Target, an Smr domain-containing protein from Acetobacteraceae: MPIPADSTDPHSPTDAAMTLLTRPARIHAILRQSSEHDGGLLDAVGASTEDRVLVVGGSTADLLCASVRRGCRAATGVCRAPAHPDAAEVVLAPRVASLEQAEEIACCARKALRQGSHEGRLAMRLRGAHPRHLARRLVSRLQALGYARLRLRHGAGQALVITGRFPVLSPVA

Starting binder, a 77-residue minibinder: EEEEEEEEEFEEFKKIISNYSEDQLIDLIDILLEEQTKESYKRAAFLLKKLLPNLNTEFEFDHEDKSIRLRKKASSQ

Predicted complex (target, then binder):
């Protein structure tokens, strides 16, 4: 029984995901896209049961599952930085490849972390051809946005991770 | 009628993914979230619940906001 490997034209937007998921060629594409599944960003910022976690960008499912399994208060995943994010204490960006993307996420993260109940934390896993060059440029931009105690470290698979803290605005009195 | 067809398609989806590994299901969730349709979020939600059984967690999906929220239930139960 031949498999119609090249039938890729879903005509209904509501059926697109089902069409993609039932075809063997799409399964192979899923496997080829699979790469790094780790909760290392949660460890890098010390995420705990008191934290609400926001994950921005691609590769969110891994960190959503890890956040829930760790017992975090909440975990939210979005593909793109929203203009009006909910409150969070931890913001993770597992796939950052450009300065423009990093700045967009950092601005979104600032909005979420300002609403948090305790010291905010940001972690970005840097990708692309020159992740150290990106990191150097990003440090000054994050400082300008109010992030402090910025650190660079190696993550799984030699990925470069930048972390920072966002101080809680001084409590009244 | 339309609800019966959607339920049949959803049941077929469940059969197709029944033998996927956890890593494959995680990758599939990300693809579904990037598709950003009501149906794709429904399927992503199902997969997340399959991966996170018995964790006292509420799932909230908002395809208009393009977000998935997972919360611990408000009180310990």
């Amino acid at each position: 029984m031949p498999i119609p490997a090249d039938s890729t034209d879903p005509h209904s937007p509501t059926d697109a995901a089902m069409t993609l998921l039932t075809r063997p060629a799409r399964i192979h594409a899923i496997l080829r896209q699979s790469s790094e599944h780790d909760g290392g960003l949660l460890d890098a910022v010390g995420a705990s049961t008191e934290d609400r976690v926001l994950v921005v960008g691609g590769s969110t499912a891994d960190l959503l599952c890890a956040s829930v399994r760790r017992g975090c208060r909440a975990a939210t995943g979005v593909c793109r930085a929203p203009a009006h994010p909910d409150a969070a204490e931890v913001v993770l960006a597992p796939r950052v490849a450009s300065l423009e993307q990093a700045e967009e996420i950092a601005c979104c993260a600032r909005k979420a972390l300002r609403q948090g109940s305790h010291e905010g934390r940001l972690a970005m896993r840097l990708r692309g051809a020159h992740p150290r060059h990106l990191a150097r440029r990003l440090v000054s931009r994050l400082q300008a946005l109010g992030y402090a105690r910025l650190r660079l470290r190696h993550g799984a698979g030699q990925a470069l991770v930048i972390t920072g803290r966002f101080p809680v605005l001084s409590p009244v009195a | 009628e339309e609800e019966e067809e959607e339920e049949e398609e959803f049941e077929e989806f469940k059969k197709i993914i029944s033998n996927y590994s956890e890593d494959q299901l995680i990758d599939l969730i990300d693809i579904l979230l990037e598709e950003q349709t009501k149906e794709s979020y429904k399927r992503a939600a199902f997969l997340l619940k399959k991966l996170l059984p018995n964790l006292n967690t509420e799932f909230e999906f908002d395809h208009e906001d393009k977000s998935i929220r997972l919360r611990k239930k408000a009180s310990s139960q």

The site combines a helical face of the target around Leu21 and Leu31, a helix running from Thr60 to Arg69, and a strand around Ala75 to Gly77. The binder lays its second helix across the helical surfaces and pairs its second strand with the target's strand. All structures here are computed, so read each effect on binding as a prediction, not a measurement.

Mutations are always in the binder, and each step is compared with the current lead, initially the starting binder.

## Step 1: positions 34 and 52

All told, the p.Glu34Asn/p.Leu52Tyr variant is predicted to bind the target much more weakly. Binder Glu34 only grazes the target, whereas Leu52 rests against target Cys65, Val68 and Arg69. The variant has no reliable pose. Tyrosine may be too bulky for that spot, but the mutations cannot be separated.

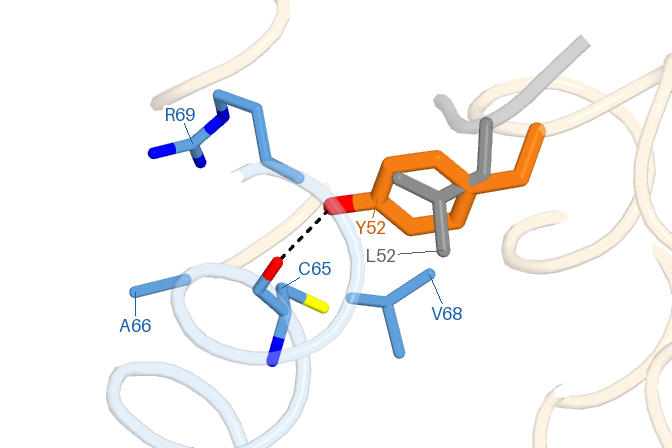
Close-up of p.Leu52Tyr near target Cys65, Val68 and Arg69, with the old side chain gray, the new one orange and target residues blue. In every panel, a dashed line is a polar contact in that particular model; some don't hold up in repeat predictions, and the text doesn't count them.

## Step 2: positions 9 and 22

For predicted binding, p.Glu9Lys/p.Glu22Trp is detrimental. Binder position 9 makes no lasting contact either way. Glu22 forms a salt bridge with target Arg69, which tryptophan can only lean against, and binder Asp23 and Ile26 lose touch with target His37. Giving up the charge pair is a plausible cause.

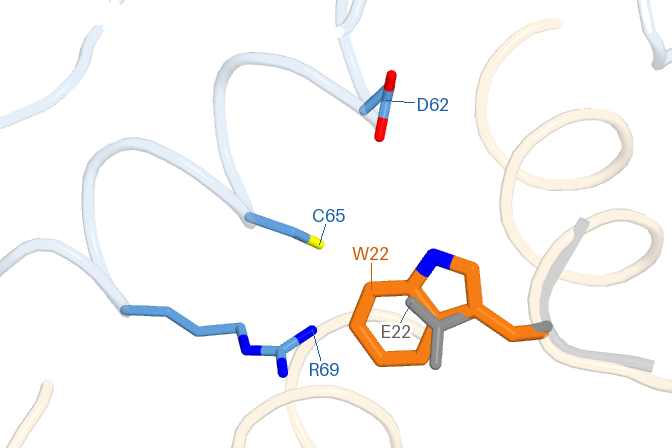
Close-up of p.Glu22Trp with target Asp62, Cys65 and Arg69.

## Step 3: positions 28 and 35

Modeling suggests that p.Leu28Phe/p.Glu35Arg may leave the binder about as potent as the current lead. Neither original residue holds a steady contact. The new Phe28 reaches target Leu21 and Arg35 reaches target Leu20, but extra contact brings no evident gain.

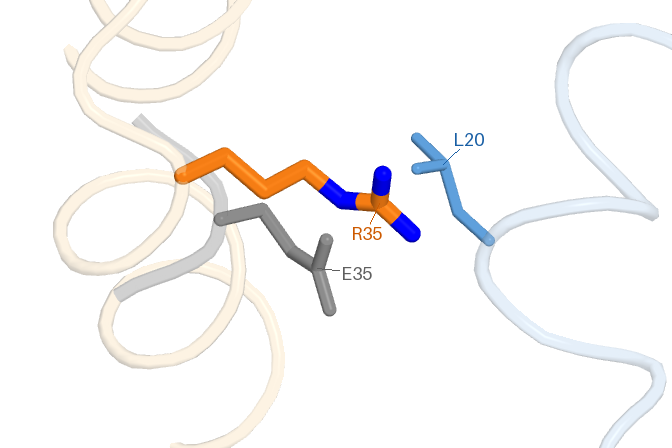
Close-up of p.Glu35Arg with target Leu20.

## Step 4: position 30

The p.Asp30Tyr variant is expected to bind far less avidly than the current lead. Binder Asp30 hydrogen-bonds to the backbone of target Thr60 and Ala61, at the start of a helix, where exposed amide groups welcome a small, negative side chain. Tyrosine probably cannot cap the helix this way, and no dependable pose emerges.

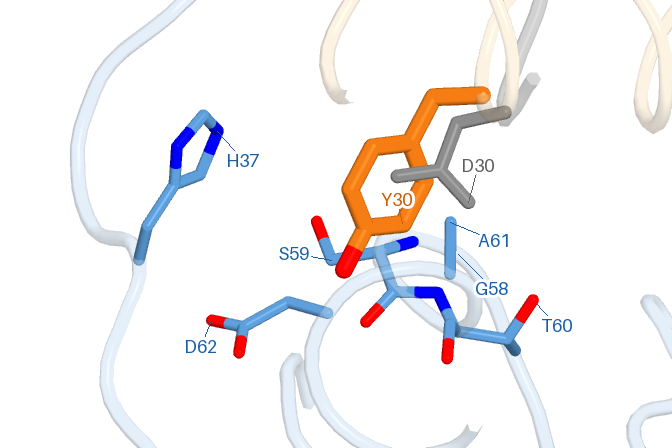
Close-up of p.Asp30Tyr, laid onto the earlier design's pose, with target Ser59, Thr60 and Ala61.

## Step 5: position 33

Were the binder to take on p.Leu33Tyr, the predicted result would be a loss of binding. Leu33 just brushes target Thr60 and Cys79. Tyrosine settles against Cys79, but binder Leu51 and Leu55 lose their contacts with target Cys65 and Val68, respectively. The larger ring may nudge the binder off that helix.

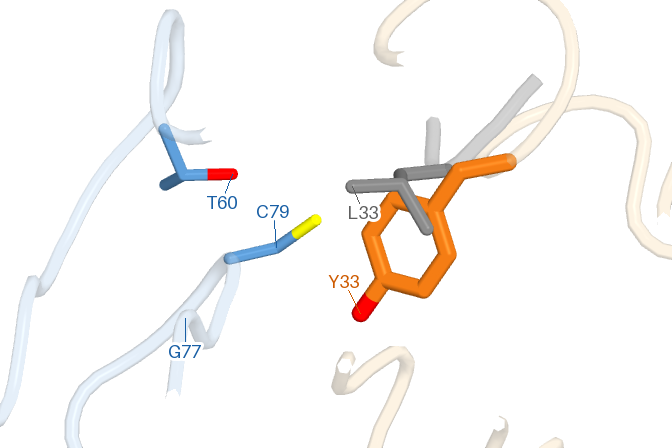
Close-up of p.Leu33Tyr with target Thr60, Gly77 and Cys79.

## Step 6: positions 9 and 13

All told, the p.Glu9Phe/p.Phe13Tyr variant is predicted to bind about the same. Binder position 9 stays clear of the target, while Tyr13 gains a contact with target Leu21 that phenylalanine lacked. Binder Ile16 also reaches target Met18 and Leu21, but Asp23 lets go of target His37, so gains and losses may cancel.

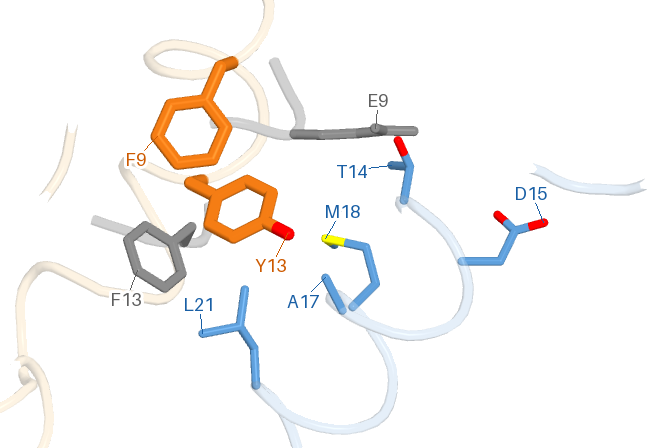
Close-up of p.Glu9Phe/p.Phe13Tyr with target Ala17, Met18 and Leu21.

## Step 7: positions 26 and 43

For predicted binding, p.Ile26Lys/p.Arg43Phe is beneficial, and the variant becomes the current lead. Binder Ile26 lies against target His37, Ala61 and Asp62. Lysine keeps the Ala61 and Asp62 contacts and adds a salt bridge to Asp62, though it sits near the like-charged target Arg69.

Binder Phe43 meets target Met18, where arginine had no stable partner. The charge pair and the hydrophobic contact are both sensible sources of the gain, and neither is isolated.

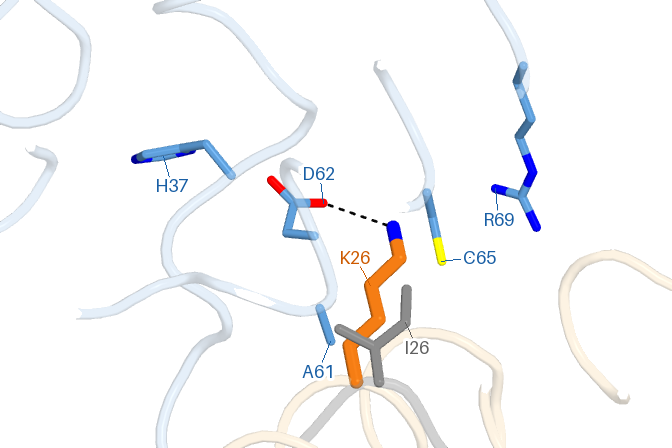
Close-up of p.Ile26Lys with target Ala61, Asp62 and Arg69.

## Step 8: positions 24 and 39

In the models, p.Gln24Glu/p.Glu39Leu leaves the binder roughly as potent as the current lead. Binder position 24 trades target Leu31 for target His28, and position 39 has no consistent contact before or after. Both appear tolerant.

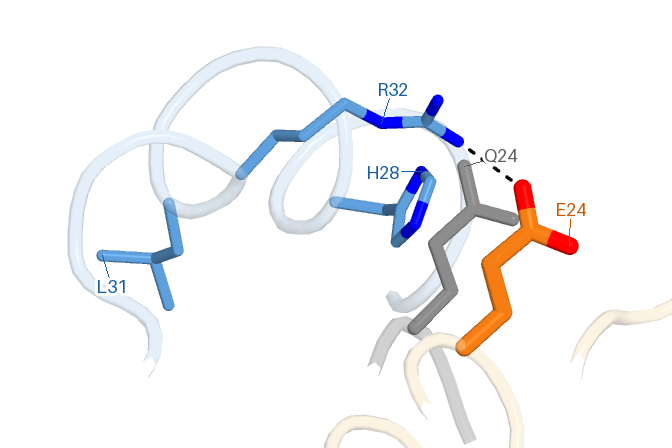
Close-up of p.Gln24Glu with target His28, Leu31 and Arg32.

## Step 9: position 71

The p.Arg71Asn variant is expected to bind about as well as the current lead. Binder Arg71 only skims target Arg73, Ala74 and Asp86, and asparagine still skims Arg73 and Ala74. The long, charged side chain seems dispensable.

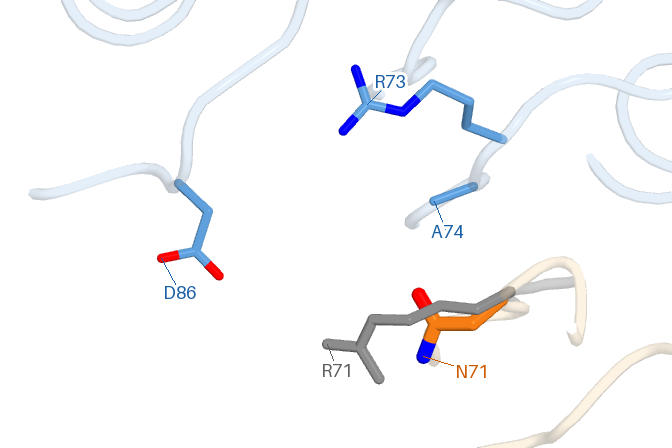
Close-up of p.Arg71Asn with target Arg73, Ala74 and Asp86.

## Step 10: positions 26 and 33

Were the binder to take on p.Lys26Met/p.Leu33Gly, the predicted result would be a large loss of binding. Methionine touches target Ala61, Asp62 and Cys65 but cannot form the salt bridge to Asp62. Glycine gives up the contact Leu33 now makes with target Thr60, and tends to destabilize helices. Either change, or both, could be responsible.

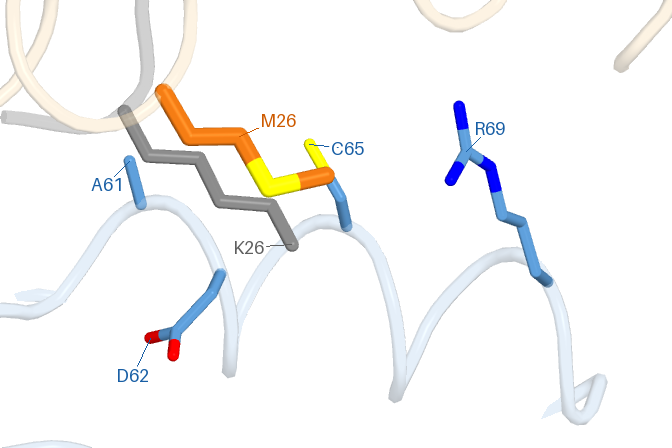
Close-up of p.Lys26Met with target Ala61, Asp62, Cys65 and Arg69.

## Step 11: positions 27 and 30

All told, the p.Asp27Tyr/p.Asp30Trp variant is predicted to bind far more weakly. Binder Asp27 touches target Leu31 and hydrogen-bonds to target Ser35, while Asp30 caps the target helix at Thr60 and Ala61. With both replaced, no credible pose is found. Step 4 suggests that an aromatic at 30 could suffice, leaving the effect of Tyr27 unknown.

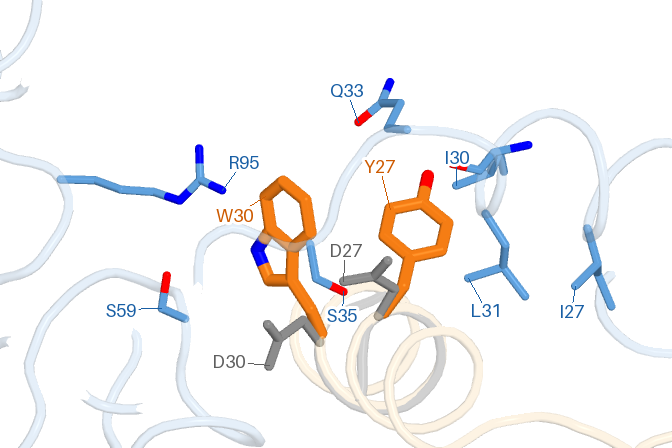
Close-up of p.Asp27Tyr/p.Asp30Trp, laid onto the earlier design's pose, with target Leu31, Ser35 and Ser59.

## Step 12: positions 5 and 27

For predicted binding, p.Glu5Lys/p.Asp27Lys is neutral. Binder position 5 stays out of the interface. Lys27 keeps the contact with target Leu31 and replaces the hydrogen bond to target Ser35 with bonds to the backbone of target Leu31 and Gln33. This looks like an even exchange despite the reversed charge.

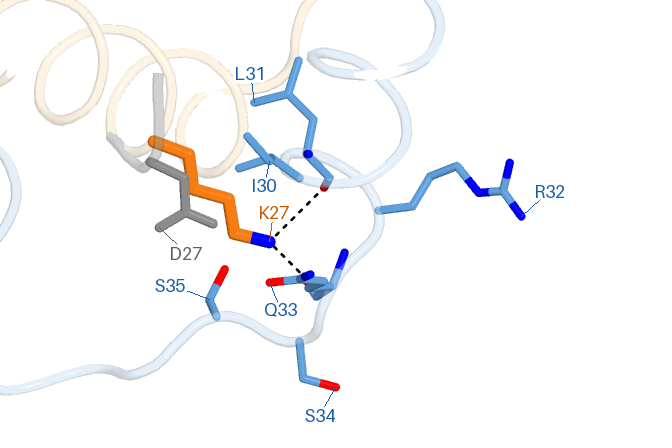
Close-up of p.Asp27Lys with target Leu31, Gln33 and Ser35.

## Step 13: position 66

As modeled, p.Lys66Arg may leave the binder's potency essentially unchanged. Lys66 has only glancing contact with target Gly77, Val78 and Cys79. Arginine approaches the like-charged target Arg80, while binder Glu34 gains a salt bridge to target Arg95. These effects may offset each other or simply be small.

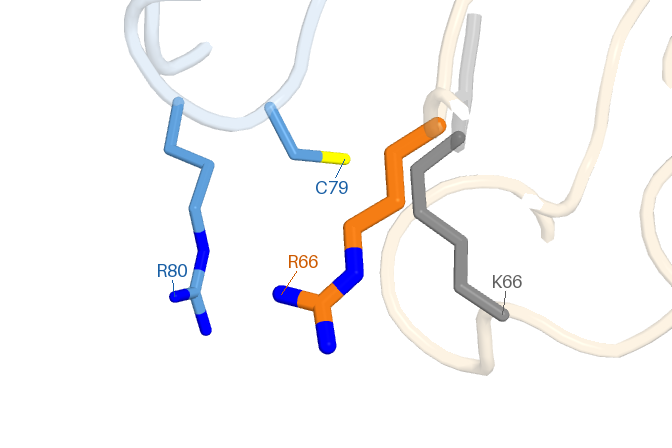
Close-up of p.Lys66Arg with target Cys79 and Arg80.

## Step 14: positions 28 and 41

The p.Leu28Asp/p.Tyr41Ala variant is expected to bind much less avidly than the current lead. Binder Leu28 now rests on target Leu21, whereas aspartate sits by target Pro24, and binder Ile31 slips off target Ile30. Ala41 loses tyrosine's faint contact with target Cys79.

A charge on this hydrophobic face is probably costly, consistent with phenylalanine being tolerated in step 3. Removing the tyrosine ring could also weaken the binder's fold.

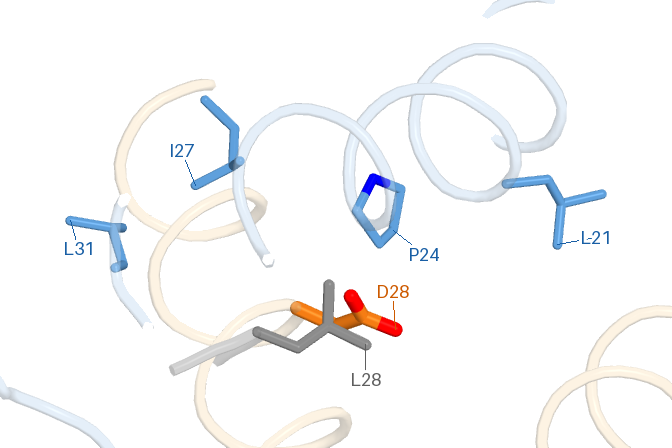
Close-up of p.Leu28Asp with target Leu21, Pro24 and Ile27.

## Step 15: position 55

Were the binder to take on p.Leu55Phe, the predicted result would be an improvement in binding, so this variant becomes the current lead. Both side chains lie against target Val68 and Arg69, so no new partner explains the gain. The broader ring may cover that surface more fully. As the only mutation, it earns the credit.

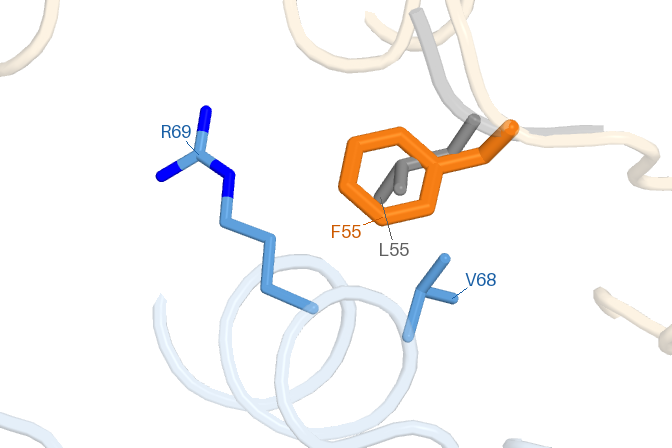
Close-up of p.Leu55Phe with target Val68 and Arg69.

## Step 16: positions 23 and 31

All told, the p.Asp23Glu/p.Ile31Ala variant is predicted to bind much as the current lead does. The longer Glu23 firms up a marginal contact with target His37. Binder Ile31 only grazes target Leu31 here, and alanine fits against target Ile30, so a large side chain seems unnecessary.

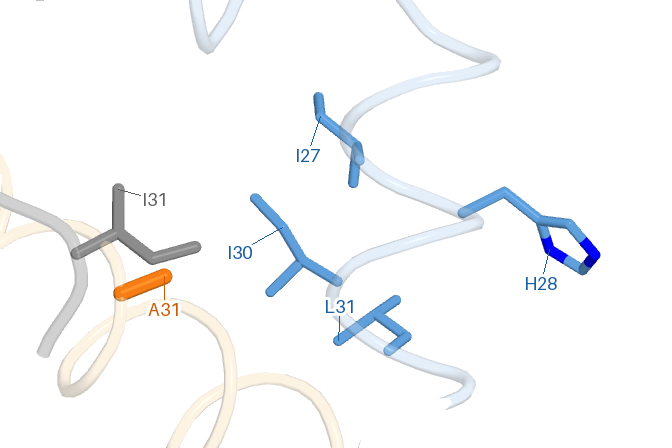
Close-up of p.Ile31Ala with target Ile27, Ile30 and Leu31.

## Step 17: positions 51 and 71

For predicted binding, p.Leu51Phe/p.Arg71Phe is strongly detrimental. Binder Phe51 still touches target Cys65 but loses the backbone hydrogen bond Leu51 made to target Arg69. Phe71, like the arginine, contacts target Ala74. The pose shifts, perhaps to accommodate a ring at 51, although tolerance of asparagine at 71 does not clear phenylalanine there.

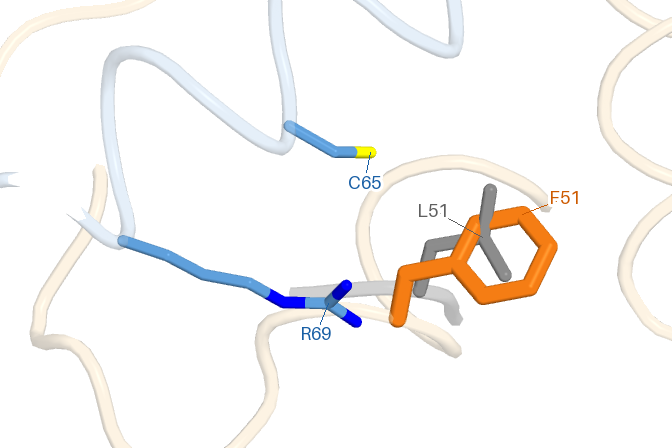
Close-up of p.Leu51Phe with target Cys65 and Arg69.

## Step 18: positions 27 and 65

The models indicate that p.Asp27Lys/p.Asp65Val may render the binder more potent, and the variant becomes the current lead. Binder Asp27 here touches target Leu31 and hydrogen-bonds to target His37. Lysine instead bonds to the backbone of target Leu31 and Gln33 and lies along Leu31 and Ser35. Val65 loses aspartate's slight contact with target Val78.

Elsewhere, binder Lys26 gains target Cys65 and binder Leu32 gains target Leu20, while binder Leu51 loses its contacts. Lys27 came with no gain in step 12, in a different background, so the credit stays with the pair.

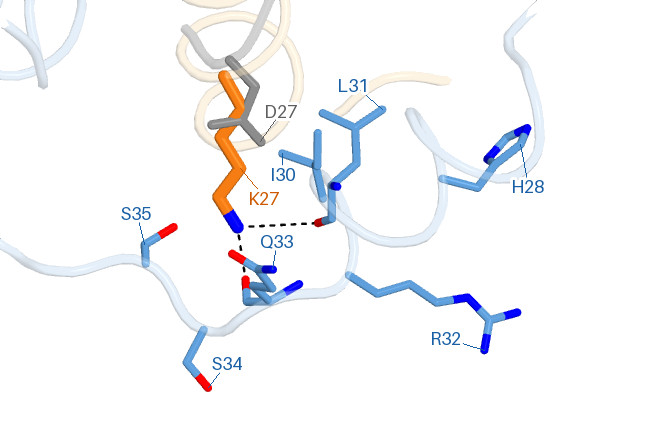
Close-up of p.Asp27Lys with target Leu31, Gln33 and Ser35.

## What the target favors

The best design overall carries p.Ile26Lys/p.Asp27Lys/p.Arg43Phe/p.Leu55Phe/p.Asp65Val. It is predicted to bind far better than the starting binder, with a confidently modeled interface.

Final binder: EEEEEEEEEFEEFKKIISNYSEDQLKKLIDILLEEQTKESYKFAAFLLKKLLPNFNTEFEFDHEVKSIRLRKKASSQ

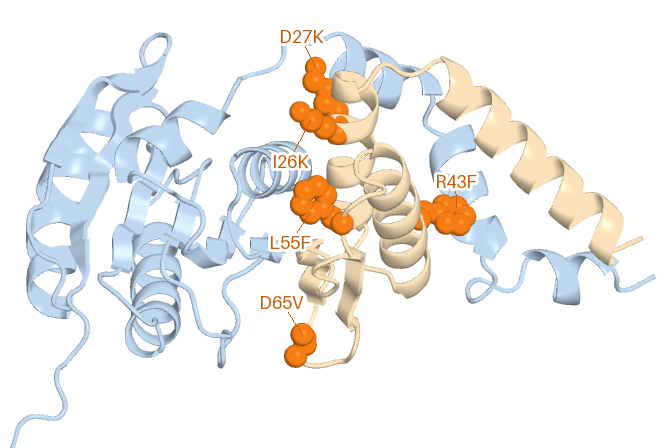
The whole final complex, with the target pale blue, the binder pale orange and side chains that differ from the start as orange spheres.

The predictions favor matched polar groups along the binder's second helix: Asp30 capping the target backbone at Thr60 and Ala61, Glu22 paired with target Arg69, and Lys26 paired with target Asp62. Lys27 suits the target backbone at Leu31 and Gln33, though its own contribution is unresolved.

They also favor hydrophobic cover on either side. Binder Leu52 and Phe55 lie over target Val68, while Leu28, Leu32 and Phe43 face the target helix bearing Ala17 and Leu20. The backbone pairing of binder Ile68 and Leu70 with target Gly77 and Ala75 persists from start to finish, though neither residue is mutated.

The predictions argue most directly against aromatics at binder position 30 and tyrosine at 33. Paired mutations also cast suspicion on large rings at 22, 51 and 52, an acid at 28, glycine at 33 and loss of the charge at 26. Added bulk helps in the models at 55, but a new contact alone is no assurance of better predicted binding.